# Side-chain chemistry at a minibinder interface with an XRE family regulator

The site considered here, on a DNA-binding XRE family transcriptional regulator from Eubacteriales, posed a mixed chemical problem. Its helices presented aromatic and aliphatic side chains among charged ones, while its loops exposed backbone polar groups. A binder had to cover the nonpolar surface while compensating any polar group that it removed from water.

Target sequence: MNSNQWESVMSHKLKQDVSIGGNLKRLRLKAGYTQEEVAAKLQTMGLAVSREMLSQMEQGKYSIRISVLAALRTLYKTNFEDFFAGL

Starting minibinder, 76 residues: GPSAREAEEQRVLGEIFELLLRLIEKMKREGMDPETAKAKIDKIASALDRAFDSPPEERLRKLAELRAEIERALAQ

Computed backbone of the complex, before any changes:
């Protein structure tokens, strides 16, 4: 079990006006996952992300944590660059 | 498509996040005090926020400077 302090290092939220929500949705759909499937996979990785939270992130209504973005990069088998397309 | 500047900003942002993960792993591997590590990450995140608050013509330069800062931290 990693210490709570190292989880805090990874918990920084991206600023609200840095919107990547459309890219999150596009990359999820390209990877072939539903929101429910992604939420379940994130939870098995120890990240407390519900389907509703993911939906809000994709709509740009909820800030995404660095830890979640890193997990999504791995899950979607993509590059961080792809999350910032069209910004 | 995005302008050449916007495309380069997108690429540099991707590199910054890749470097950031490497820095976090390095700090963990070296046994850095987590509070010290958090302060370093918070400083980098704040610099990222400032780059996005900047006029578009300054953004790429600030992102490139941040990339260089993280690269220097990785080399220490």
């Amino acid at each position: 079990m990693n210490s709570n302090q190292w989880e805090s290092v990874m918990s920084h939220k991206l600023k609200q006006d840095v919107s990547i929500g459309g890219n999150l949705k596009r990359l999820r759909l390209k990877a072939g996952y539903t929101q429910e499937e992604v939420a379940a996979k994130l939870q098995t990785m120890g990240l407390a992300v519900s389907r509703e939270m993911l939906s809000q992130m994709e709509q740009g209504k909820y800030s995404i944590r660095i830890s979640v973005l890193a997990a999504l990069r791995t899950l979607y088998k993509t590059n961080f660059e792809d999350f910032f397309a069209g910004l | 498509g995005p302008s050449a500047r916007e495309a380069e900003e997108q690429r540099v942002l991707g590199e910054i996040f890749e470097l950031l993960l490497r820095l976090i792993e390095k700090m963990k591997r070296e046994g850095m005090d987590p509070e010290t590590a958090k302060a370093k990450i918070d400083k980098i995140a704040s610099a990222l926020d400032r780059a996005f608050d900047s006029p578009p013509e300054e953004r790429l330069r600030k992102l490139a400077e941040l990339r260089a800062e993280i690269e220097r931290a990785l080399a220490q």

Initially, the binder's first helix laid L13, F17 and L21 across a patch that included target F80 and F84. Its second helix ran past target W6, V9, H12 and K15. All structures and binding effects described here were computed rather than measured.

## Q10→R and L20→I

Introducing Q10→R and L20→I left predicted affinity about the same. Binder R10 kept the glutamine's contacts with target F84 and A85 and added a salt bridge to target E81, while binder position 20 lost a marginal contact with target I66. The new ion pair came with no evident net benefit, and the starting design was retained.

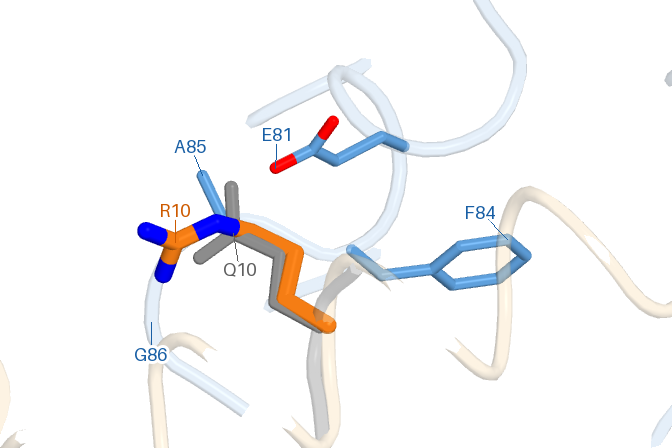
Q10→R beside target E81, F84 and A85, with the old side chain in gray, the new one in orange and target residues in blue. In every panel, a dashed line is a polar contact in that particular model; the text counts only contacts that most of the models share.

## G14→Y, A45→L, D49→E and F52→I

With G14→Y, A45→L, D49→E and F52→I, the candidate was predicted to rank below the best design so far and was discarded. It could not be placed reliably on the target. Binder G14 had lain close to target F80, E81 and F84, so a tyrosine may have lacked room, although the other edits also changed interface residues.

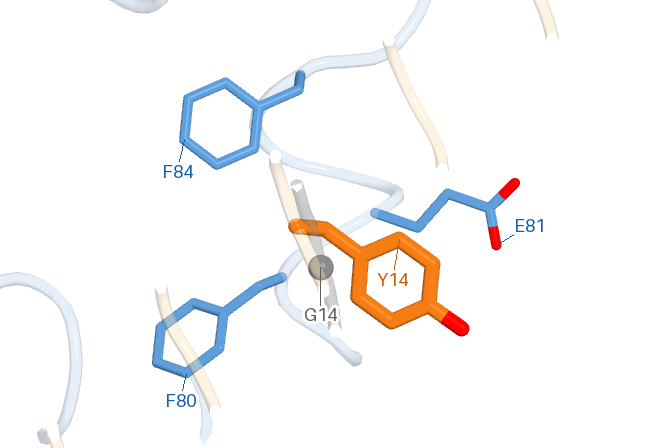
G14→Y with target F80, E81 and F84.

## L21→Y

Carrying L21→Y alone, the binder was expected to bind less readily, and leucine was retained. It had rested against target M10, A70 and F80, whereas tyrosine gave no dependable model of the complex. This nonpolar patch may have been a poor environment for a hydroxyl group, which is costly to bury without a hydrogen-bond partner.

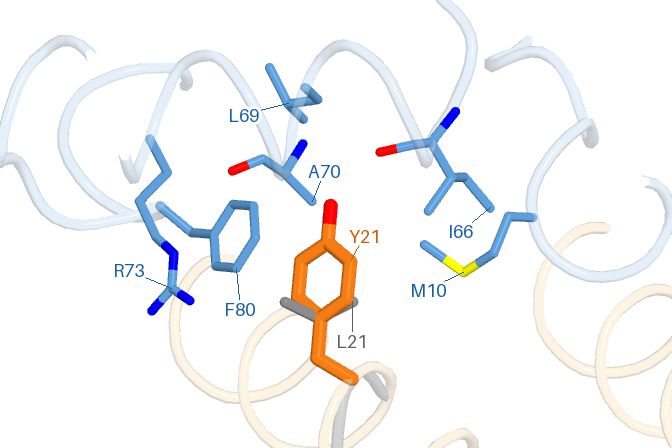
L21→Y with target M10, I66, A70 and F80.

## Q10→F, R11→K, G14→L and F17→I

Following Q10→F, R11→K, G14→L and F17→I, predicted binding was reduced, and the edits were dropped. Binder F17 had contacted target L14, L69, F80 and F84, but the new arrangement was uncertain. A β-branched isoleucine might have fitted that patch poorly, or enlarging binder G14 might again have caused crowding.

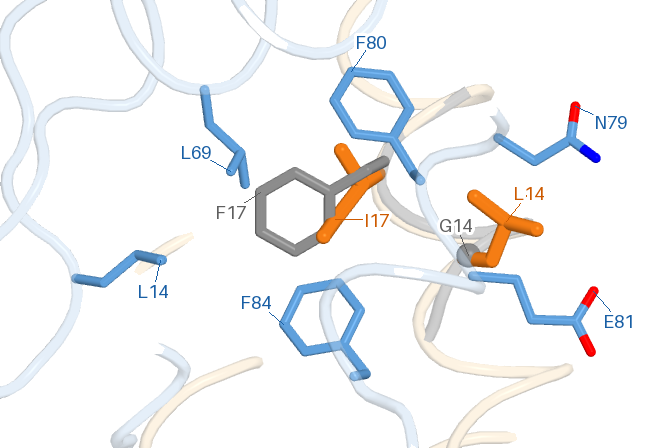
F17→I and G14→L with target L14, L69, F80 and F84.

## E6→Q, Q10→R, F17→M and K38→D

In our computational screen, the combination of E6→Q, Q10→R, F17→M and K38→D was predicted to strengthen binding, and all were carried forward. Binder M17 kept target F80 and F84 while exchanging target L14 and L69 for I66, and binder R10 again paired with target E81. Binder D38 only grazed target S8 and V9, where lysine had packed, and Q6 remained peripheral. Methionine's flexibility may have helped it settle among the rings, but no edit could be credited individually.

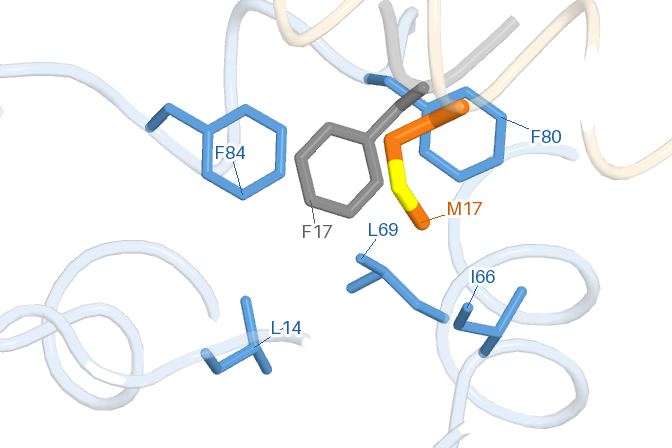
F17→M with target L14, I66, L69, F80 and F84.

## F52→N

Introducing F52→N left computed affinity essentially unchanged, and it was not adopted. The phenylalanine, on the binder's second helix, had only brushed target L87, and asparagine made no persistent contact. Binder R10 also lost its salt bridge, suggesting that neither the ring nor the bridge contributed much here.

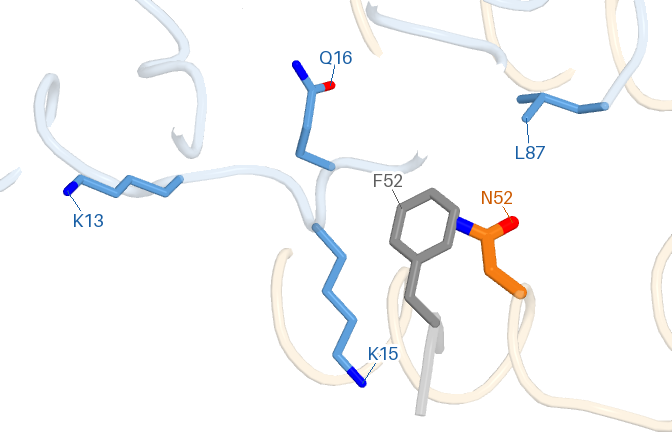
F52→N with target K13, K15, Q16 and L87.

## R10→L, R11→Y, K28→W and D38→L

With R10→L, R11→Y, K28→W and D38→L, predicted binding fell far below that of the best design so far, and the candidate was rejected. Both binder arginines had contacted target E81, and binder K28 had lain against target W6. Replacing charged residues with hydrophobic ones may have spoiled the match to the site's polar edges, though no reliable structure emerged to confirm this.

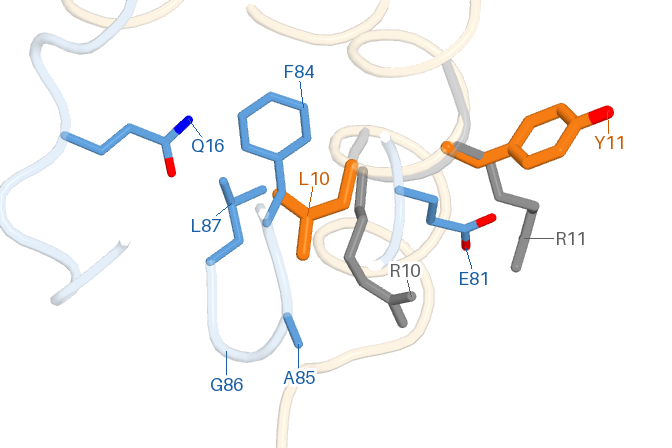
R10→L and R11→Y with target E81, F84 and A85.

## L13→M, E18→Q, D42→L and D49→E

Bearing L13→M, E18→Q, D42→L and D49→E, the binder was modelled as binding less readily, and the set was abandoned. Binder E18 and D49 had formed salt bridges with target R73 and K15, respectively. Neutralizing one acid and lengthening the other could have disturbed both, but the candidate's placement was too uncertain to tell.

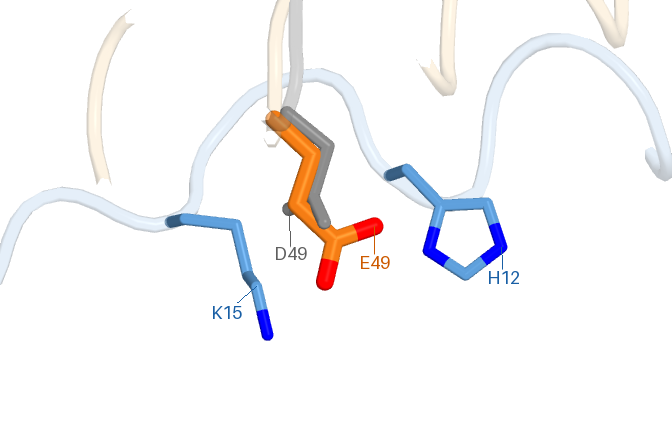
D49→E with target H12 and K15.

## D49→N

Following D49→N alone, predicted binding was enhanced, and the edit was kept. Asparagine gave up the salt bridge to target K15 and instead hydrogen-bonded to the backbone of target K13 and K15. Nearby, binder L48 gained contact with target L14, and binder D53 with target K15. Unlike a carboxylate, an amide can both donate and accept hydrogen bonds, which probably suited this exposed loop backbone.

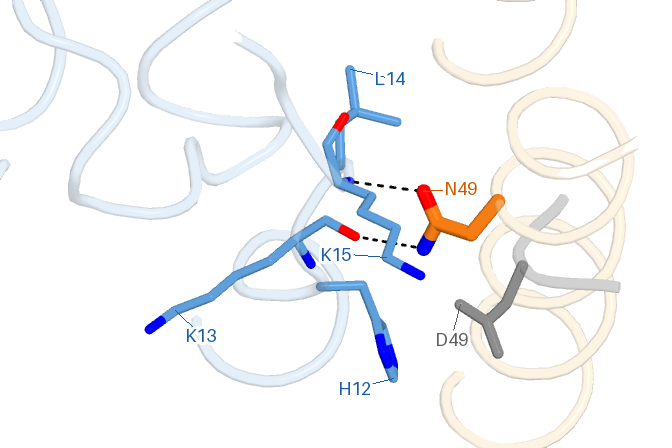
D49→N with target H12, K13, L14 and K15.

## A45→I and F52→L

Together, A45→I and F52→L were predicted to strengthen binding, and both were retained. Binder I45 lay against target H12, as alanine had, while L52 touched target L87 more lightly than phenylalanine had in the preceding design. Isoleucine may have covered the histidine ring more fully, although the contacts did not settle the cause.

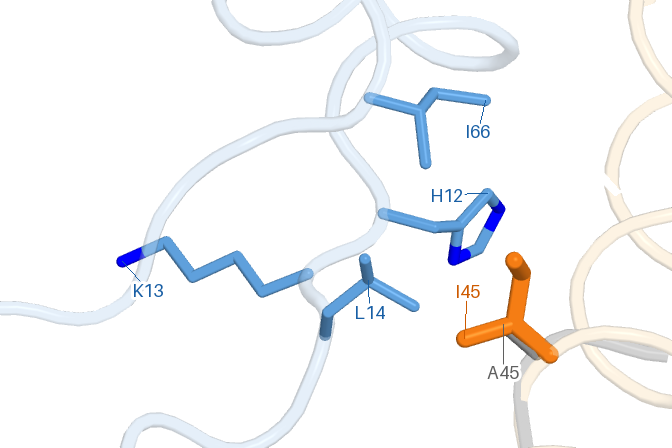
A45→I with target H12, K13, L14 and I66.

## L21→F and D53→A

Introducing L21→F and D53→A increased predicted affinity, and both edits were carried forward. Binder L21 had by then contacted only target A70 and F80, whereas F21 also reached M10 and I66. Binder A53 relinquished a salt bridge to target K15. Broader nonpolar packing plausibly outweighed that loss, suggesting that the earlier tyrosine, albeit in a different background, had suffered more from its hydroxyl than from its size.

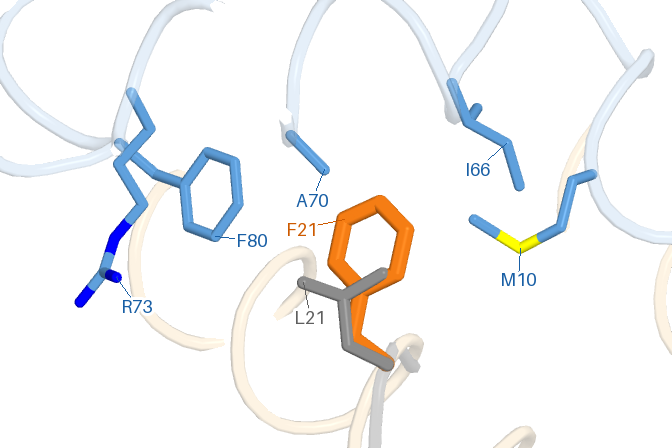
L21→F with target M10, I66, A70 and F80.

## R11→E, G31→K, P34→Q and N49→I

With R11→E, G31→K, P34→Q and N49→I, the candidate was predicted to rank far below the best design so far and was set aside. No trustworthy complex was obtained. Isoleucine could not supply the side-chain hydrogen bonds of binder N49, a plausible cause, but replacing binder P34 may also have disturbed packing against target Q5 and W6.

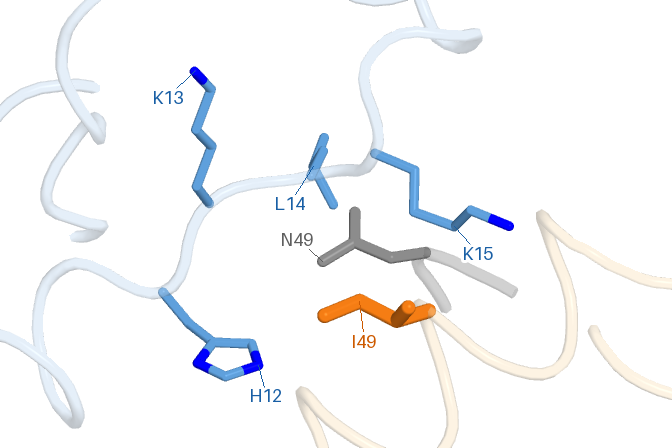
N49→I with target H12, K13, L14 and K15.

## E9→T and L13→G

Once given E9→T and L13→G, the binder was expected to bind more readily, and both edits stayed. Binder T9 packed against target L87, which glutamate had merely skimmed, while G13 surrendered most of leucine's contact with target F84. Binder Q6 gained packing against target G86 and L87 and a hydrogen bond to the G86 backbone, although binder R10 lost its bridge to target E81. Smaller side chains may have let the target's C-terminal loop approach the first helix.

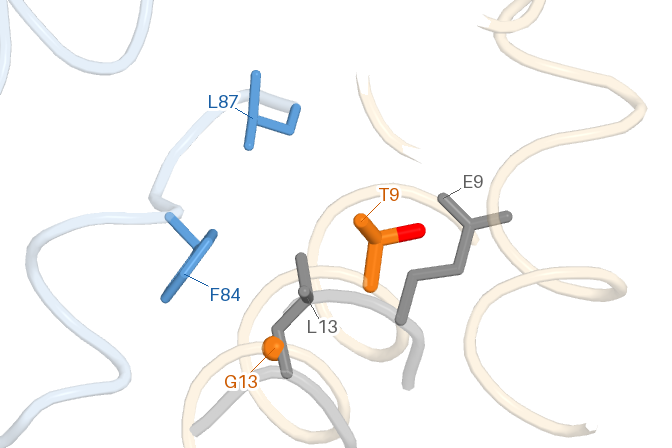
L13→G and E9→T with target F84 and L87.

## E25→D and A53→G

Following E25→D and A53→G, modelled binding was essentially unaltered, and neither was kept. Neither binder position engaged the target consistently before or after, which probably explained the indifference.

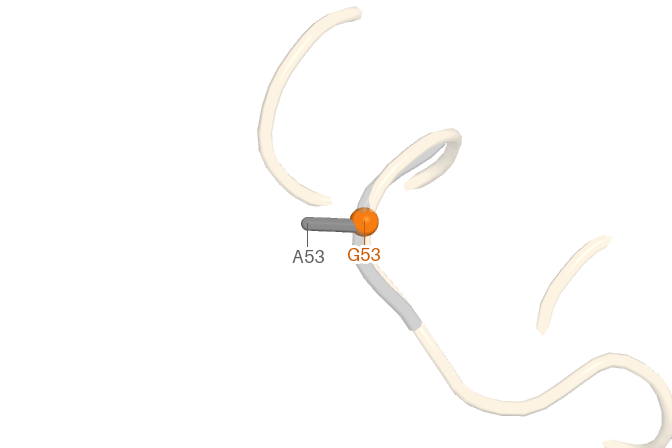
A53→G, with no target residue near enough to be drawn.

## Q6→R, F21→L, K28→G and L52→Y

In our screen, Q6→R, F21→L, K28→G and L52→Y were predicted to weaken binding greatly and were rejected. Binder R6 lost the hydrogen bond to target G86, binder L21 retained only target F80, and binder G28 scarcely reached target W6. Binder Y52 added contact with target L87, apparently too little to offset losses spread along the first helix.

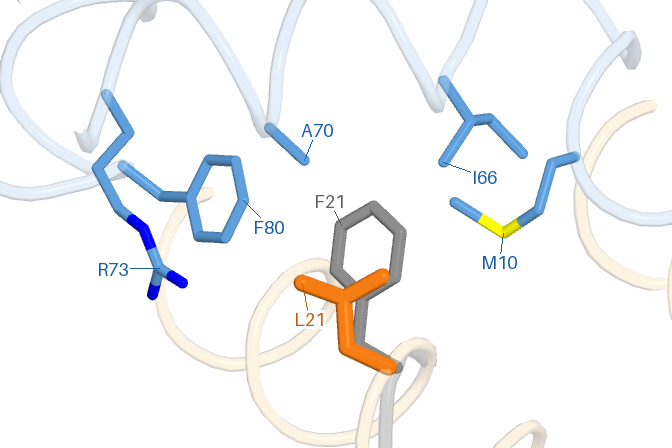
F21→L with target M10, I66, A70 and F80.

## R11→Q and I45→G

Introducing R11→Q and I45→G sharply decreased predicted affinity, and the pair was discarded. Binder position 11 stayed in marginal contact with target E81, but G45 lost target H12, and binder D38 lost a hydrogen bond to target S8. Glycine was the likelier cause, since it both removed packing surface and could have destabilized the second helix.

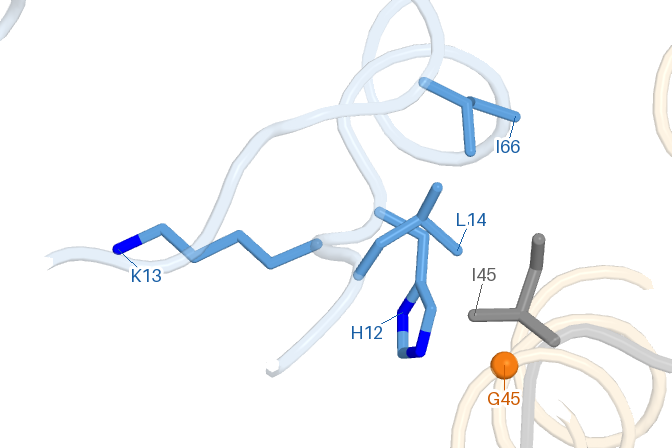
I45→G with target H12, K13, L14 and I66.

## A64→I and E65→A

With A64→I and E65→A, the candidate was predicted to rank above the best design so far and replaced it. Both positions lay on the binder's third helix, without lasting target contact before or after, so the contacts did not explain the gain.

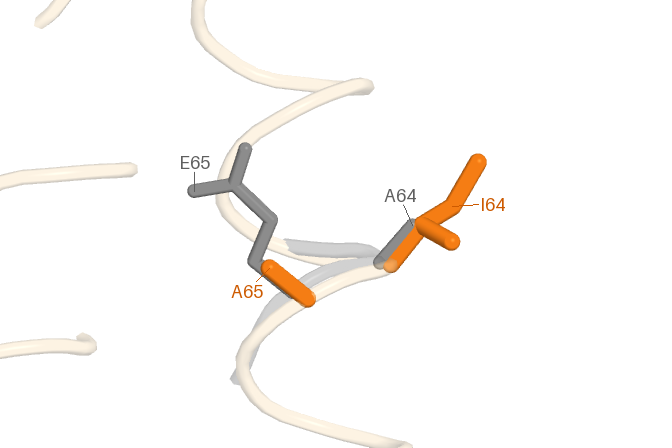
A64→I and E65→A, with no target residue near enough to be drawn.

## F21→R and L48→I

Carrying F21→R and L48→I, the binder was expected to bind far less readily, and neither edit was adopted. Binder I48 preserved contact with target L14, whereas R21 held none of phenylalanine's contacts with target M10, I66, A70 and F80. The cost of burying a charge probably kept arginine out of this patch.

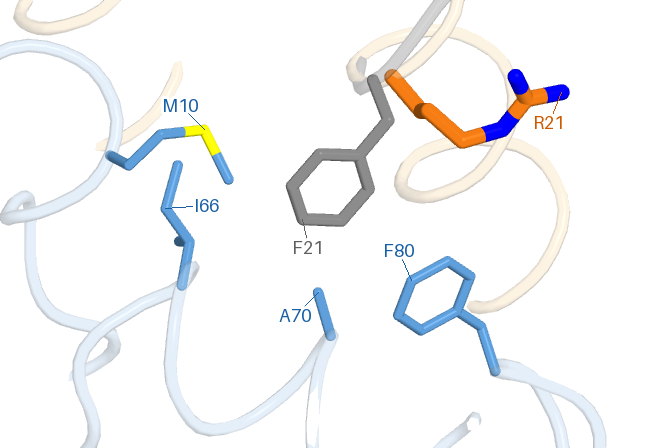
F21→R with target M10, I66, A70 and F80.

## The resulting design and the preferences of the site

The best design overall combined E6→Q, E9→T, Q10→R, L13→G, F17→M, L21→F, K38→D, A45→I, D49→N, F52→L, D53→A, A64→I and E65→A. Its predicted binding was far better than that of the starting design, and its interface was modelled with confidence.

Final sequence: GPSARQAETRRVGGEIMELLFRLIEKMKREGMDPETADAKIDKIISALNRALASPPEERLRKLIALRAEIERALAQ

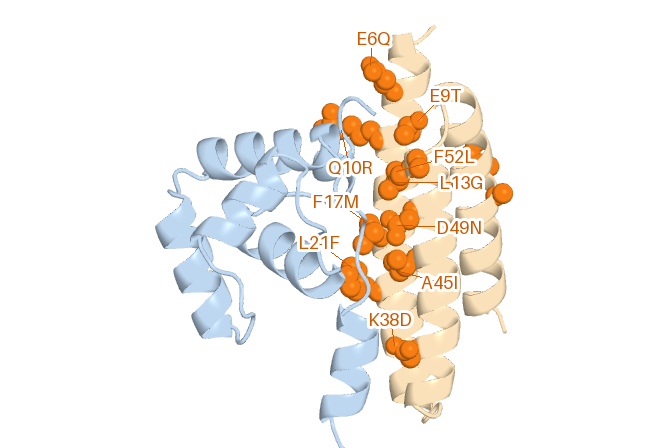
The final complex, with the target in pale blue, the binder in pale orange and side chains that differ from the start as orange spheres.

The predictions favored a nonpolar center, with binder M17 and F21 on the patch around target F80, binder I24 and I41 against target V9, and binder I45 on target H12. Around it they favored hydrogen-bonding side chains: binder N49 and Q6 facing the target's loop backbones, and binder D38 facing target S8 and H12. Small residues at binder positions 9 and 13 appeared to suit the target's C-terminus, while binder K28 and P34 stayed against target W6. Among the gains, only D49→N was isolated, so the other preferences were less certain.

The predictions disfavored a hydroxyl or positive charge at binder position 21 and, in combined edits, bulk at 14, glycine at 45, isoleucine at 49 and wholesale hydrophobic replacement of charged interface residues. Salt bridges were a less dependable guide to predicted binding than close nonpolar packing and hydrogen bonds to the target's backbone.